# Shaping a nanobody against a phage XkdN-like protein

The target is a phage XkdN-like protein from Bacillota, possibly a single domain of it. The site combines a helical face near its C-terminal end with strands and loops near its N-terminus.

Target sequence: MIEKLKLKVPIDINGETVNEIPYDFDVLTAKDKINVGKKFKAAGFTGSVQELDPDYHLFIFAEAVIKADKNITEQDVMRMSMKDTITASSLVRNYFFLDSEEFYRTITSEEESPK

Starting nanobody: DVQLVESGGGLVQAGGSLRVSCAASGRTSNTQNMGWFRQAPGKEREFVAAINLRSGSTYYADSVKGRFTISRDSAKNTVYLQMNSLKPEDTAVYYCAAGALTDPRYLGDEDFVQYWGQGTQVTVSS

Backbone model:
């Protein structure tokens, strides 16, 4: 199902200023996950558990945006503000990766909170 | 998407107590933090309290610490604000708020609020 992220800081896409961006998590496939993982590694991200990495979550979010609207590019998504990016990464984590995060946190016995 | 519905507002005498609630429905994976803001007439909306629905971690504005308690029923996607020792200065429209981040301190920044309720009036008479 296509959902909309309301942007606190508008961005320009295809010559128009937009204050929301569409995404669809339900159409992502295993192939998409693998391809995003390859792109993530090719961008120089190494040494982390991908499913727990908020930067990996942002790459997944960008794929979900492209699936919802083929006229939006990954580069468009990467122009989002820092706060909107943090929200987007959190949406991906909440939808796909919460169980993995809880399992890992339980083994390590401590959650690190931002302050 | 997500809808937030407040209830329980009303009129109360100074020194009294009131409990408000907020229920979330729809795609609740988008809501990890829930909480409350309030807006008095002629003033800017201000943060009151937040709670993480999974962990139960809380965060309070200094002006309400020790008087207000936020709690949750995560099975119902519902949060409650117990307001004790009410003052006329607590008179406001109380808005339910929800966001995607897990640390409830983020909900204190309106830029991390993704969903708002319609508000419920709380009036504290002197």
């Amino acid at each position: 199902m296509i959902e909309k992220l309301k942007l606190k800081v508008p961005i320009d896409i295809n010559g128009e200023t937009v204050n929301e961006i569409p995404y669809d998590f339900d159409v992502l496939t295993a192939k998409d996950k693998i391809n995003v993982g390859k792109k993530f590694k090719a961008a120089g991200f190494t040494g982390s558990v991908q499913e727990l990495d908020p930067d990996y979550h942002l790459f997944i979010f960008a794929e979900a945006v492209i699936k919802a609207d083929k006229n939006i590019t990954e580069q468009d998504v990467m122009r989002m503000s820092m706060k909107d990016t943090i929200t987007a990464s959190s949406l991906v984590r909440n939808y796909f990766f919460l169980d993995s995060e809880e399992f890992y946190r339980t083994i390590t016995s401590e959650e690190e909170s931002p302050k | 998407d997500v809808q937030l519905v407040e209830s329980g507002g009303g009129l109360v005498q100074a020194g009294g107590s009131l409990r408000v609630s907020c229920a979330a429905s729809g795609r609740t994976s988008n809501t990890q933090n829930m909480g409350w803001f309030r807006q008095a007439p002629g003033k800017e909306r201000e943060f009151v309290a937040a709670i993480n629905l999974r962990s139960g971690s809380t965060y309070y504005a200094d002006s309400v610490k020790g008087r207000f308690t936020i709690s949750r029923d995560s099975a119902k996607n519902t949060v409650y604000l117990q307001m004790n020792s009410l003052k006329p200065e607590d008179t406001a429209v109380y808005y339910c708020a929800a966001g995607a981040l897990t640390d409830p301190r983020y909900l204190g920044d309106e830029d991390f609020v993704q969903y708002w309720g319609q508000g419920t009036q709380v009036t504290v008479s002197s």

Residues are numbered sequentially along each chain, without an antibody numbering scheme. Every structure and binding effect described here is inferred by computation, not observed in an experiment. Each step mutates the nanobody and is compared with the parent sequence, the best design up to that point.

## The binding loops and the ends of the site

What happens when R54S in CDR2 is combined with L101I in CDR3? Predicted binding is weaker. In the parent sequence, the binder's Arg54 forms a salt bridge with target Glu102, and its Leu101 rests against target Ile86. Serine removes the charge and isoleucine reshapes the hydrophobic contact, but the variant has no reliable pose to show which matters.

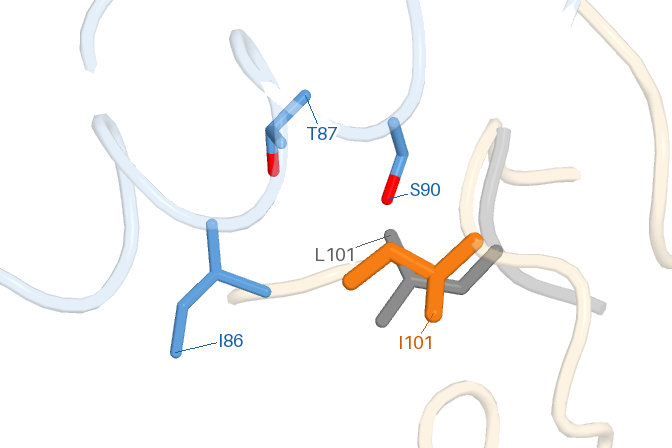
L101I beside target Ile86, Thr87 and Ser90, with the old side chain in gray, the new one in orange and target residues in blue. Dashes in these pictures mark polar contacts in a single prediction; the text counts only contacts that most of the models share.

How does R27Q in CDR1 fare together with L101F? The pair scores far below the parent sequence. The binder's Arg27 forms salt bridges with target Glu3 and Asp26, and both packs against and hydrogen-bonds to target Tyr95. Glutamine cannot supply that charge, and phenylalanine may be too bulky beside target Ile86. With no dependable placement, both explanations are tentative.

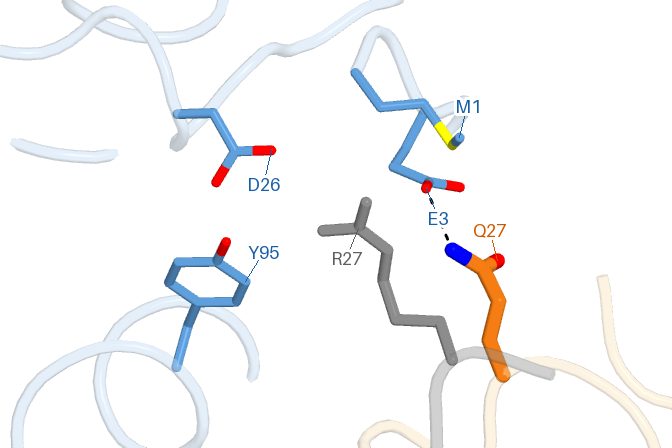
R27Q with target Met1, Glu3, Asp26 and Tyr95.

What about R27Y, L101F, T102Y and D111T at once? This set is computed to be strongly unfavorable, and its binding geometry is unresolved. It introduces aromatic rings at several sites, including binder position 102, where threonine only grazes target Arg93. It also removes the binder's Asp111, which pairs with target Lys83. No single mutation can be blamed.

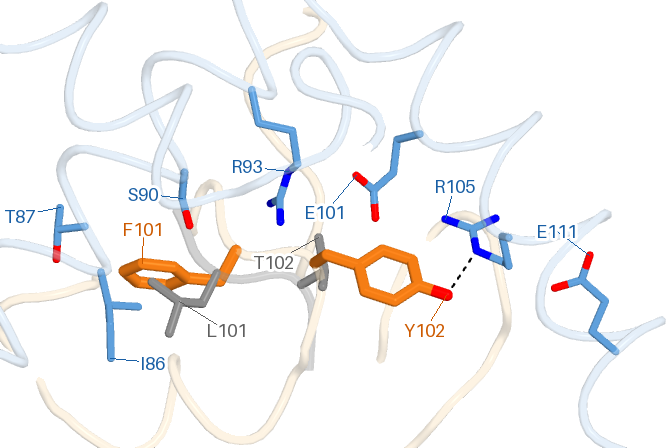
L101F and T102Y with target residues including Ile86, Ser90 and Arg93.

Do Y106H and E110I, both in CDR3, make a difference? Predicted binding is essentially unchanged, and the parent sequence stays. Neither tyrosine nor histidine at binder position 106 holds a lasting contact, while position 110 only brushes target Lys8 as either glutamate or isoleucine. Such light involvement probably explains the tolerance.

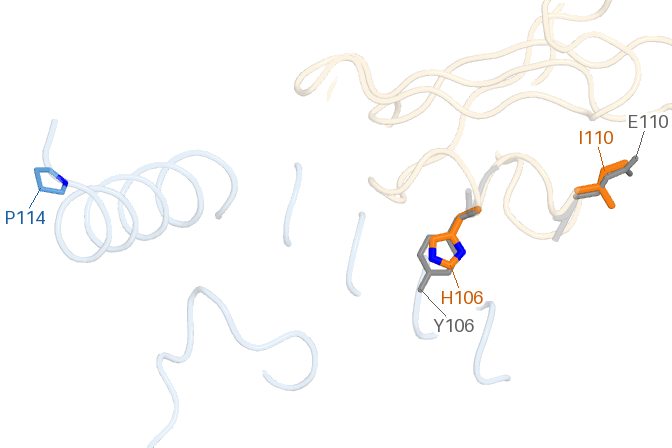
E110I and Y106H with target Pro114.

Where does R27L lead when joined by D103Q, D109E and D111E in CDR3? Predicted binding is much weaker. Leucine cannot keep the salt bridges of the binder's Arg27, while its Asp103 has no stable contact to lose. The binder's Asp109 and Asp111 both pair with target Lys83, and glutamate keeps their charge but changes their reach. The model finds no trustworthy pose, so the cause remains open.

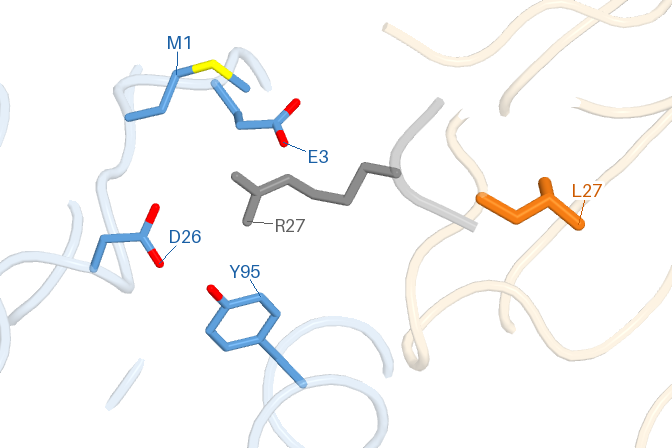
R27L, with the variant laid onto the earlier design's pose, near target Met1, Glu3, Asp26 and Tyr95.

## The end of CDR3 and the middle of CDR1

What does Q114L do on its own, near the end of CDR3? It is computed to be favorable and enters the parent sequence. Leucine lies against target Thr87 just as glutamine does, and elsewhere the binder's Thr102 gains a hydrogen bond to target Arg93. A nonpolar side chain plausibly fits better against the threonine's methyl group and is easier to bury than an amide.

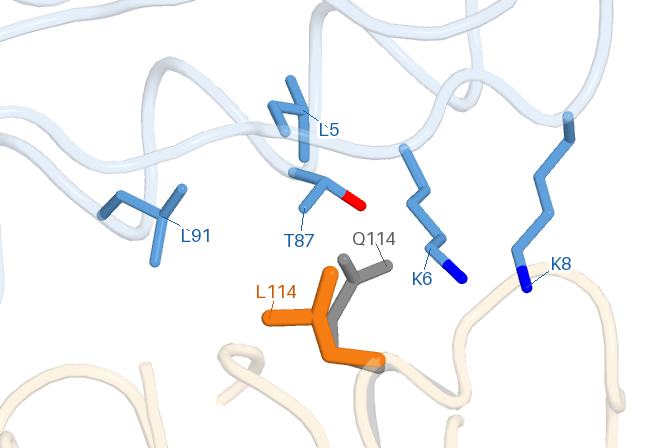
Q114L with target Leu5, Lys6, Lys8, Thr87 and Leu91.

How does the interface respond to N30H in CDR1? The variant scores about level with the parent sequence and is not kept. Histidine retains asparagine's hydrogen bond to target Glu3 and its packing on Leu91, adding contact with target Phe25 and a backbone hydrogen bond to Asn94. The binder's Ala100 and Leu114 find new contacts, but its Arg27 loses packing on target Tyr95 and its Ala100 leaves target Leu91. The gains and losses seem to cancel.

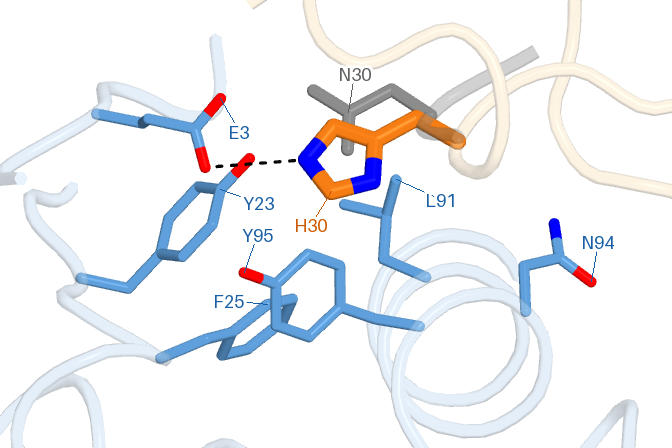
N30H among target Glu3, Tyr23, Phe25, Leu91, Asn94 and Tyr95.

What follows from A100Y, L101I, T102V and L114E, all in CDR3? Predicted binding weakens sharply. The binder's Tyr100 and Ile101 keep their predecessors' contacts, while its Val102 touches target Arg93 without threonine's hydrogen bond. Its Glu114 trades packing on target Thr87 for a salt bridge with Lys8, and its Asp1 and Arg27 lose contacts with target Glu3. The new salt bridge and a few other new contacts apparently cannot offset the combined changes.

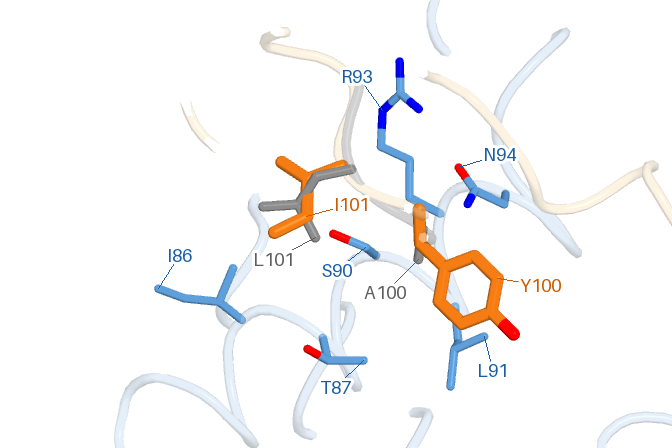
A100Y and L101I with target residues including Ile86, Ser90, Leu91 and Asn94.

## CDR1 and the front of CDR3

How do R27I and L101Q compare with the parent sequence? They score far below it, and the nanobody cannot be placed with confidence. Isoleucine gives up the binder's salt bridges to target Glu3 and Asp26, while glutamine puts a polar group where leucine meets target Ile86. Either could be costly.

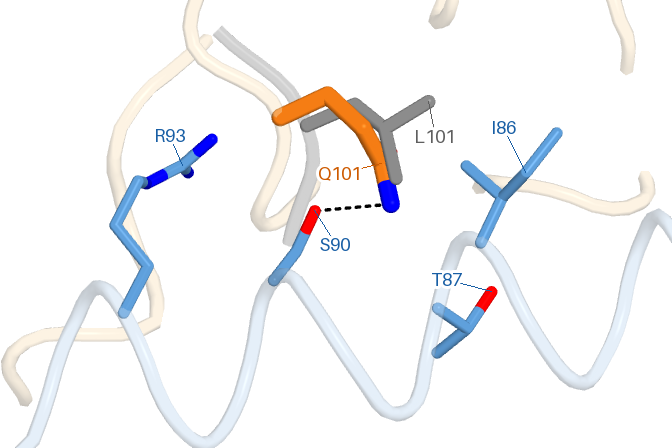
L101Q with target Ile86, Thr87, Ser90 and Arg93.

What comes of R27Y, N30V and T31V in CDR1, together with T102E? Predicted binding is stronger, and all four pass into the parent sequence. The binder's Tyr27 gives up arginine's salt bridges but packs against target Glu3, Tyr23 and Tyr95. Its Val30 stays on target Leu91, exchanging a hydrogen bond to Glu3 for a backbone one to Asn94, a residue that binder Val31 only skims. The binder's Glu102 replaces a hydrogen bond to target Arg93 with salt bridges to target Arg93 and Arg105.

Aromatic packing and matched charges may both contribute, though neither is isolated. R27Y also appears in an earlier, unfavorable set, so its company matters.

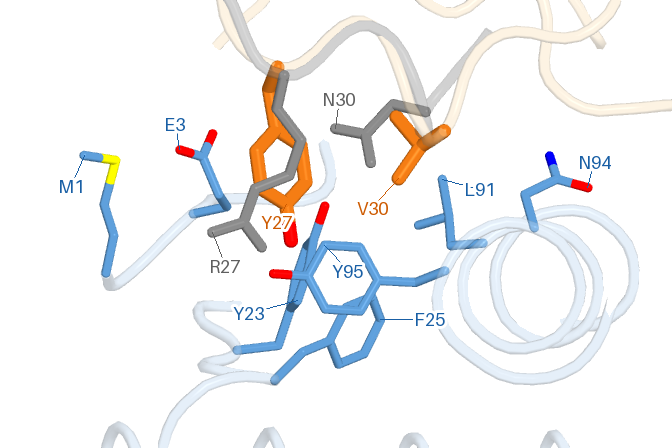
R27Y and N30V with target residues including Glu3, Tyr23, Leu91, Asn94 and Tyr95.

Does V30A shift the prediction? Computed binding hardly moves, and valine stays. Alanine loses the packing against target Leu91 but keeps the backbone hydrogen bond to Asn94. This suggests that the main chain matters more than the side chain at binder position 30.

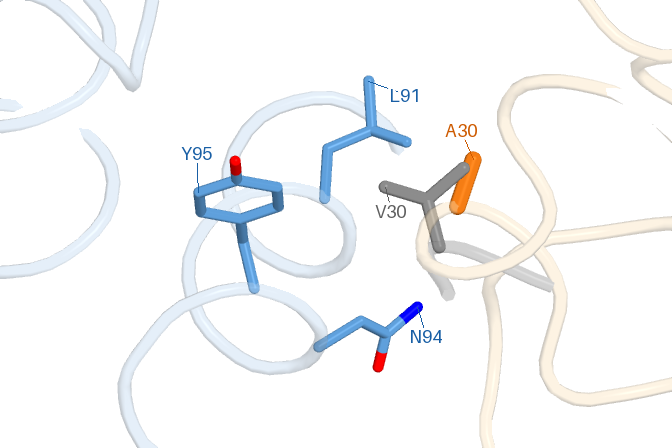
V30A with target Leu91, Asn94 and Tyr95.

What if Y27R and V30N are paired with G99D and A100Y? The combination is computed to be highly unfavorable and yields no credible pose. The first two restore starting residues, removing the binder's ring beside target Tyr23 and Tyr95. The others add charge at a binder glycine with no steady contact, and bulk where the binder's Ala100 lies against target Ser90 and bonds through its backbone to Asn94. Crowding is possible but unproven.

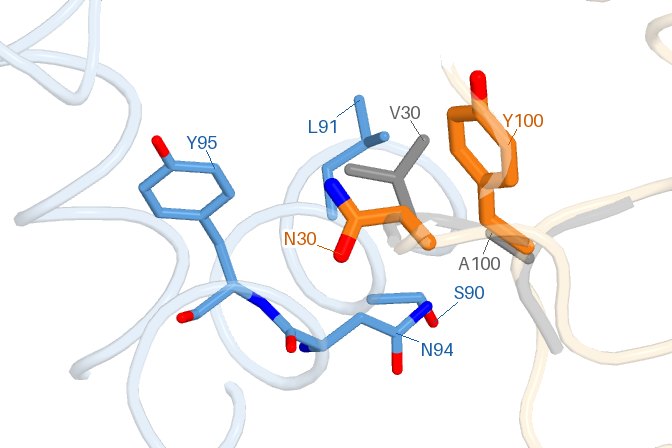
A100Y and V30N with target Ser90, Leu91, Asn94 and Tyr95.

And Q32S in CDR1 with L101P in CDR3? This pair scores above the parent sequence and is carried forward. The binder's Ser32 hydrogen-bonds to target Asn94, which glutamine only packs against. Its Pro101 keeps leucine's contact with target Ile86 and adds Ser90, while its Ala100 regains contact with target Leu91. A short hydroxyl side chain may suit the asparagine, and proline may steady the loop, but their shares cannot be separated.

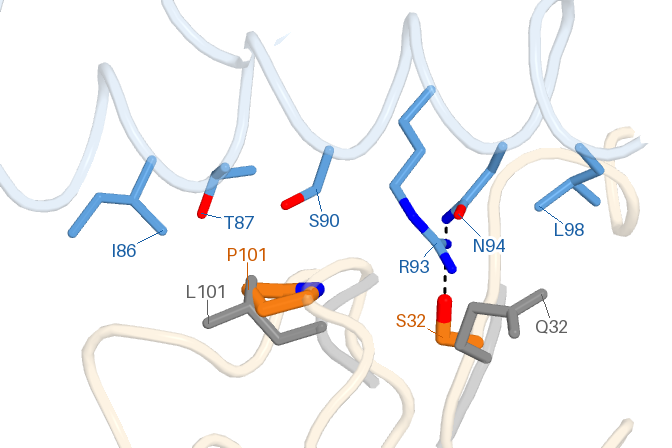
L101P and Q32S with target residues including Ile86, Ser90, Asn94 and Leu98.

What is the effect of Y27R, V30N, S32Q and E102V? Predicted binding is weaker. The binder's Arg27 recovers salt bridges to target Glu3 and Asp26 but loses Tyr23, and its Asn30 swaps packing on target Tyr95 for a hydrogen bond to Glu3. Binder Gln32 touches target Asn94 and Leu98 without serine's hydrogen bond, and binder Val102 cannot form a salt bridge with target Arg93. Although the binder's Arg54 pairs again with target Glu102, the restored charge pairs seem worth less than what is lost.

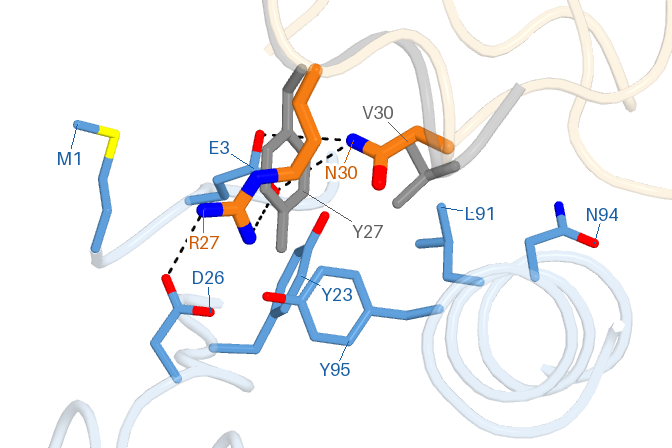
Y27R and V30N with target residues including Glu3, Tyr23, Asp26, Leu91 and Tyr95.

## Position 27 and the rear of CDR3

How do Y27W in CDR1 and D109Y in CDR3 fare? They score far below the parent sequence. Tryptophan keeps tyrosine's contacts and also reaches target Phe25. The binder's Tyr109, however, loses the salt bridge to target Lys83 and finds no lasting partner. That lost charge is the more visible cost, though tryptophan is not tested alone.

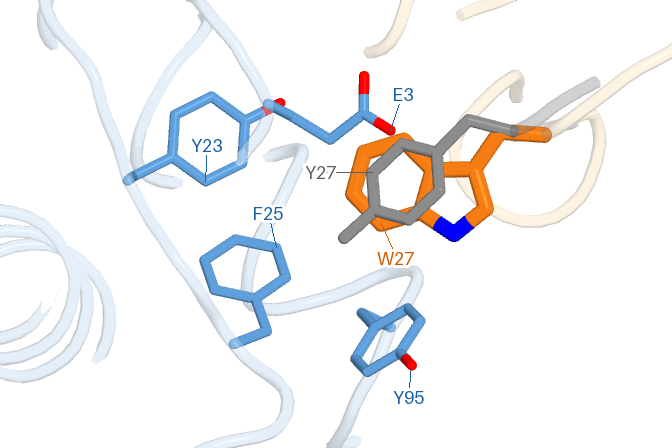
Y27W with target Glu3, Tyr23, Phe25 and Tyr95.

What does L114F do by itself? Predicted binding is far weaker. The ring leaves target Thr87 and packs against target Leu5 and Leu91 instead. Since glutamine and leucine both sit on Thr87, this position seems to need a particular size and shape, beyond hydrophobicity alone.

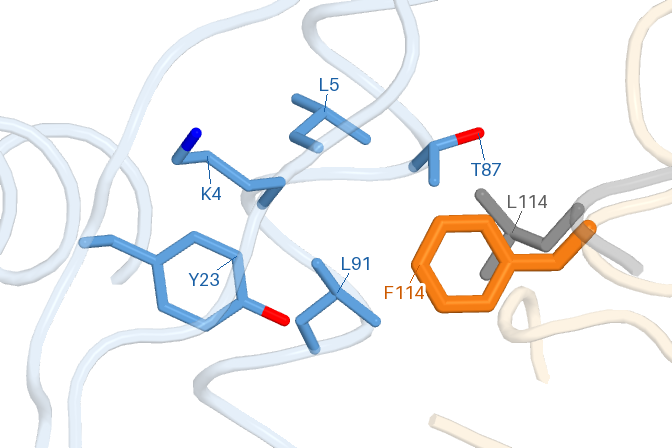
L114F with target Lys4, Leu5, Tyr23, Thr87 and Leu91.

What happens with Y27M and D109M? The pair is computed to be very unfavorable. The binder's Met27 keeps target Glu3 and Tyr95 but exchanges Tyr23 for Phe25, and its Arg54 gains a hydrogen bond to target Asn94. Binder Met109 makes no persistent contact. The bridge to target Lys83 is again missing, which points toward Asp109 without isolating it.

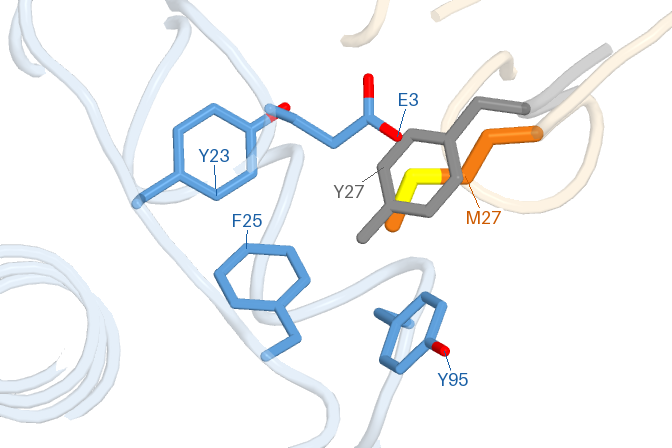
Y27M with target Glu3, Tyr23, Phe25 and Tyr95.

How does V113Q in CDR3 affect the design? It scores far below the parent sequence. The backbone hydrogen bond to target Lys8 survives, so the local contact does not explain the drop. Elsewhere, the binder's Asp1 moves away from the like-charged target Glu3, and its Asp109 loses the salt bridge to target Lys83. Valine may help hold the loop in the shape that this bridge needs.

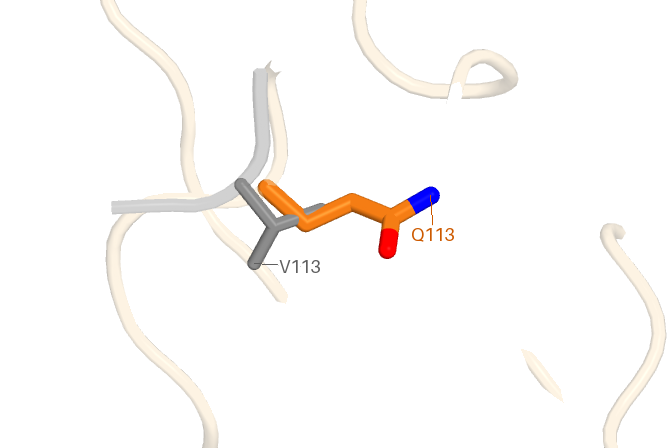
V113Q, with no target residue close enough to be drawn.

## What this target wants from a binder

The best design carries R27Y, N30V, T31V, Q32S, L101P, T102E and Q114L. Its predicted binding is far stronger than that of the starting nanobody, and its interface is modelled with confidence.

Final nanobody: DVQLVESGGGLVQAGGSLRVSCAASGYTSVVSNMGWFRQAPGKEREFVAAINLRSGSTYYADSVKGRFTISRDSAKNTVYLQMNSLKPEDTAVYYCAAGAPEDPRYLGDEDFVLYWGQGTQVTVSS

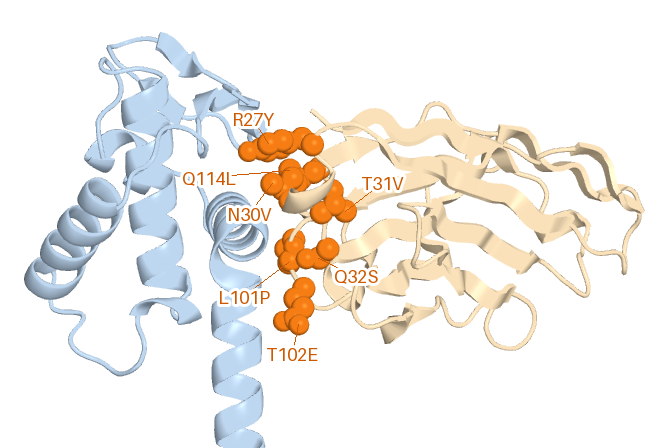
The whole final complex, with the target in pale blue, the binder in pale orange and side chains that differ from the start as orange spheres.

In CDR1, the predictions favor tyrosine at position 27 against target Glu3, Tyr23 and Tyr95, and serine at 32 bonding to target Asn94. Position 30 tolerates valine or alanine, both of which keep a backbone bond to that asparagine. In CDR3, they favor a small Ala100, a compact Pro101 against target Ile86 and Ser90, and an acidic residue at 102 facing target Arg93. Most of these preferences come from combined mutations.

Further along CDR3, the favored arrangement keeps the binder's Asp109 and Asp111 paired with target Lys83, alongside its Phe112, which packs on target Lys83 and Ile86 and is never varied. Single mutations support Val113 and a medium-sized aliphatic Leu114 against target Thr87.

The predictions disfavor glutamine at binder position 113 and phenylalanine at 114. Less directly, they argue against aromatic bulk at 100 or 101 and against losing the negative charge at 109. An added salt bridge or hydrophobic contact is not enough to improve predicted binding when it comes at the expense of this fit.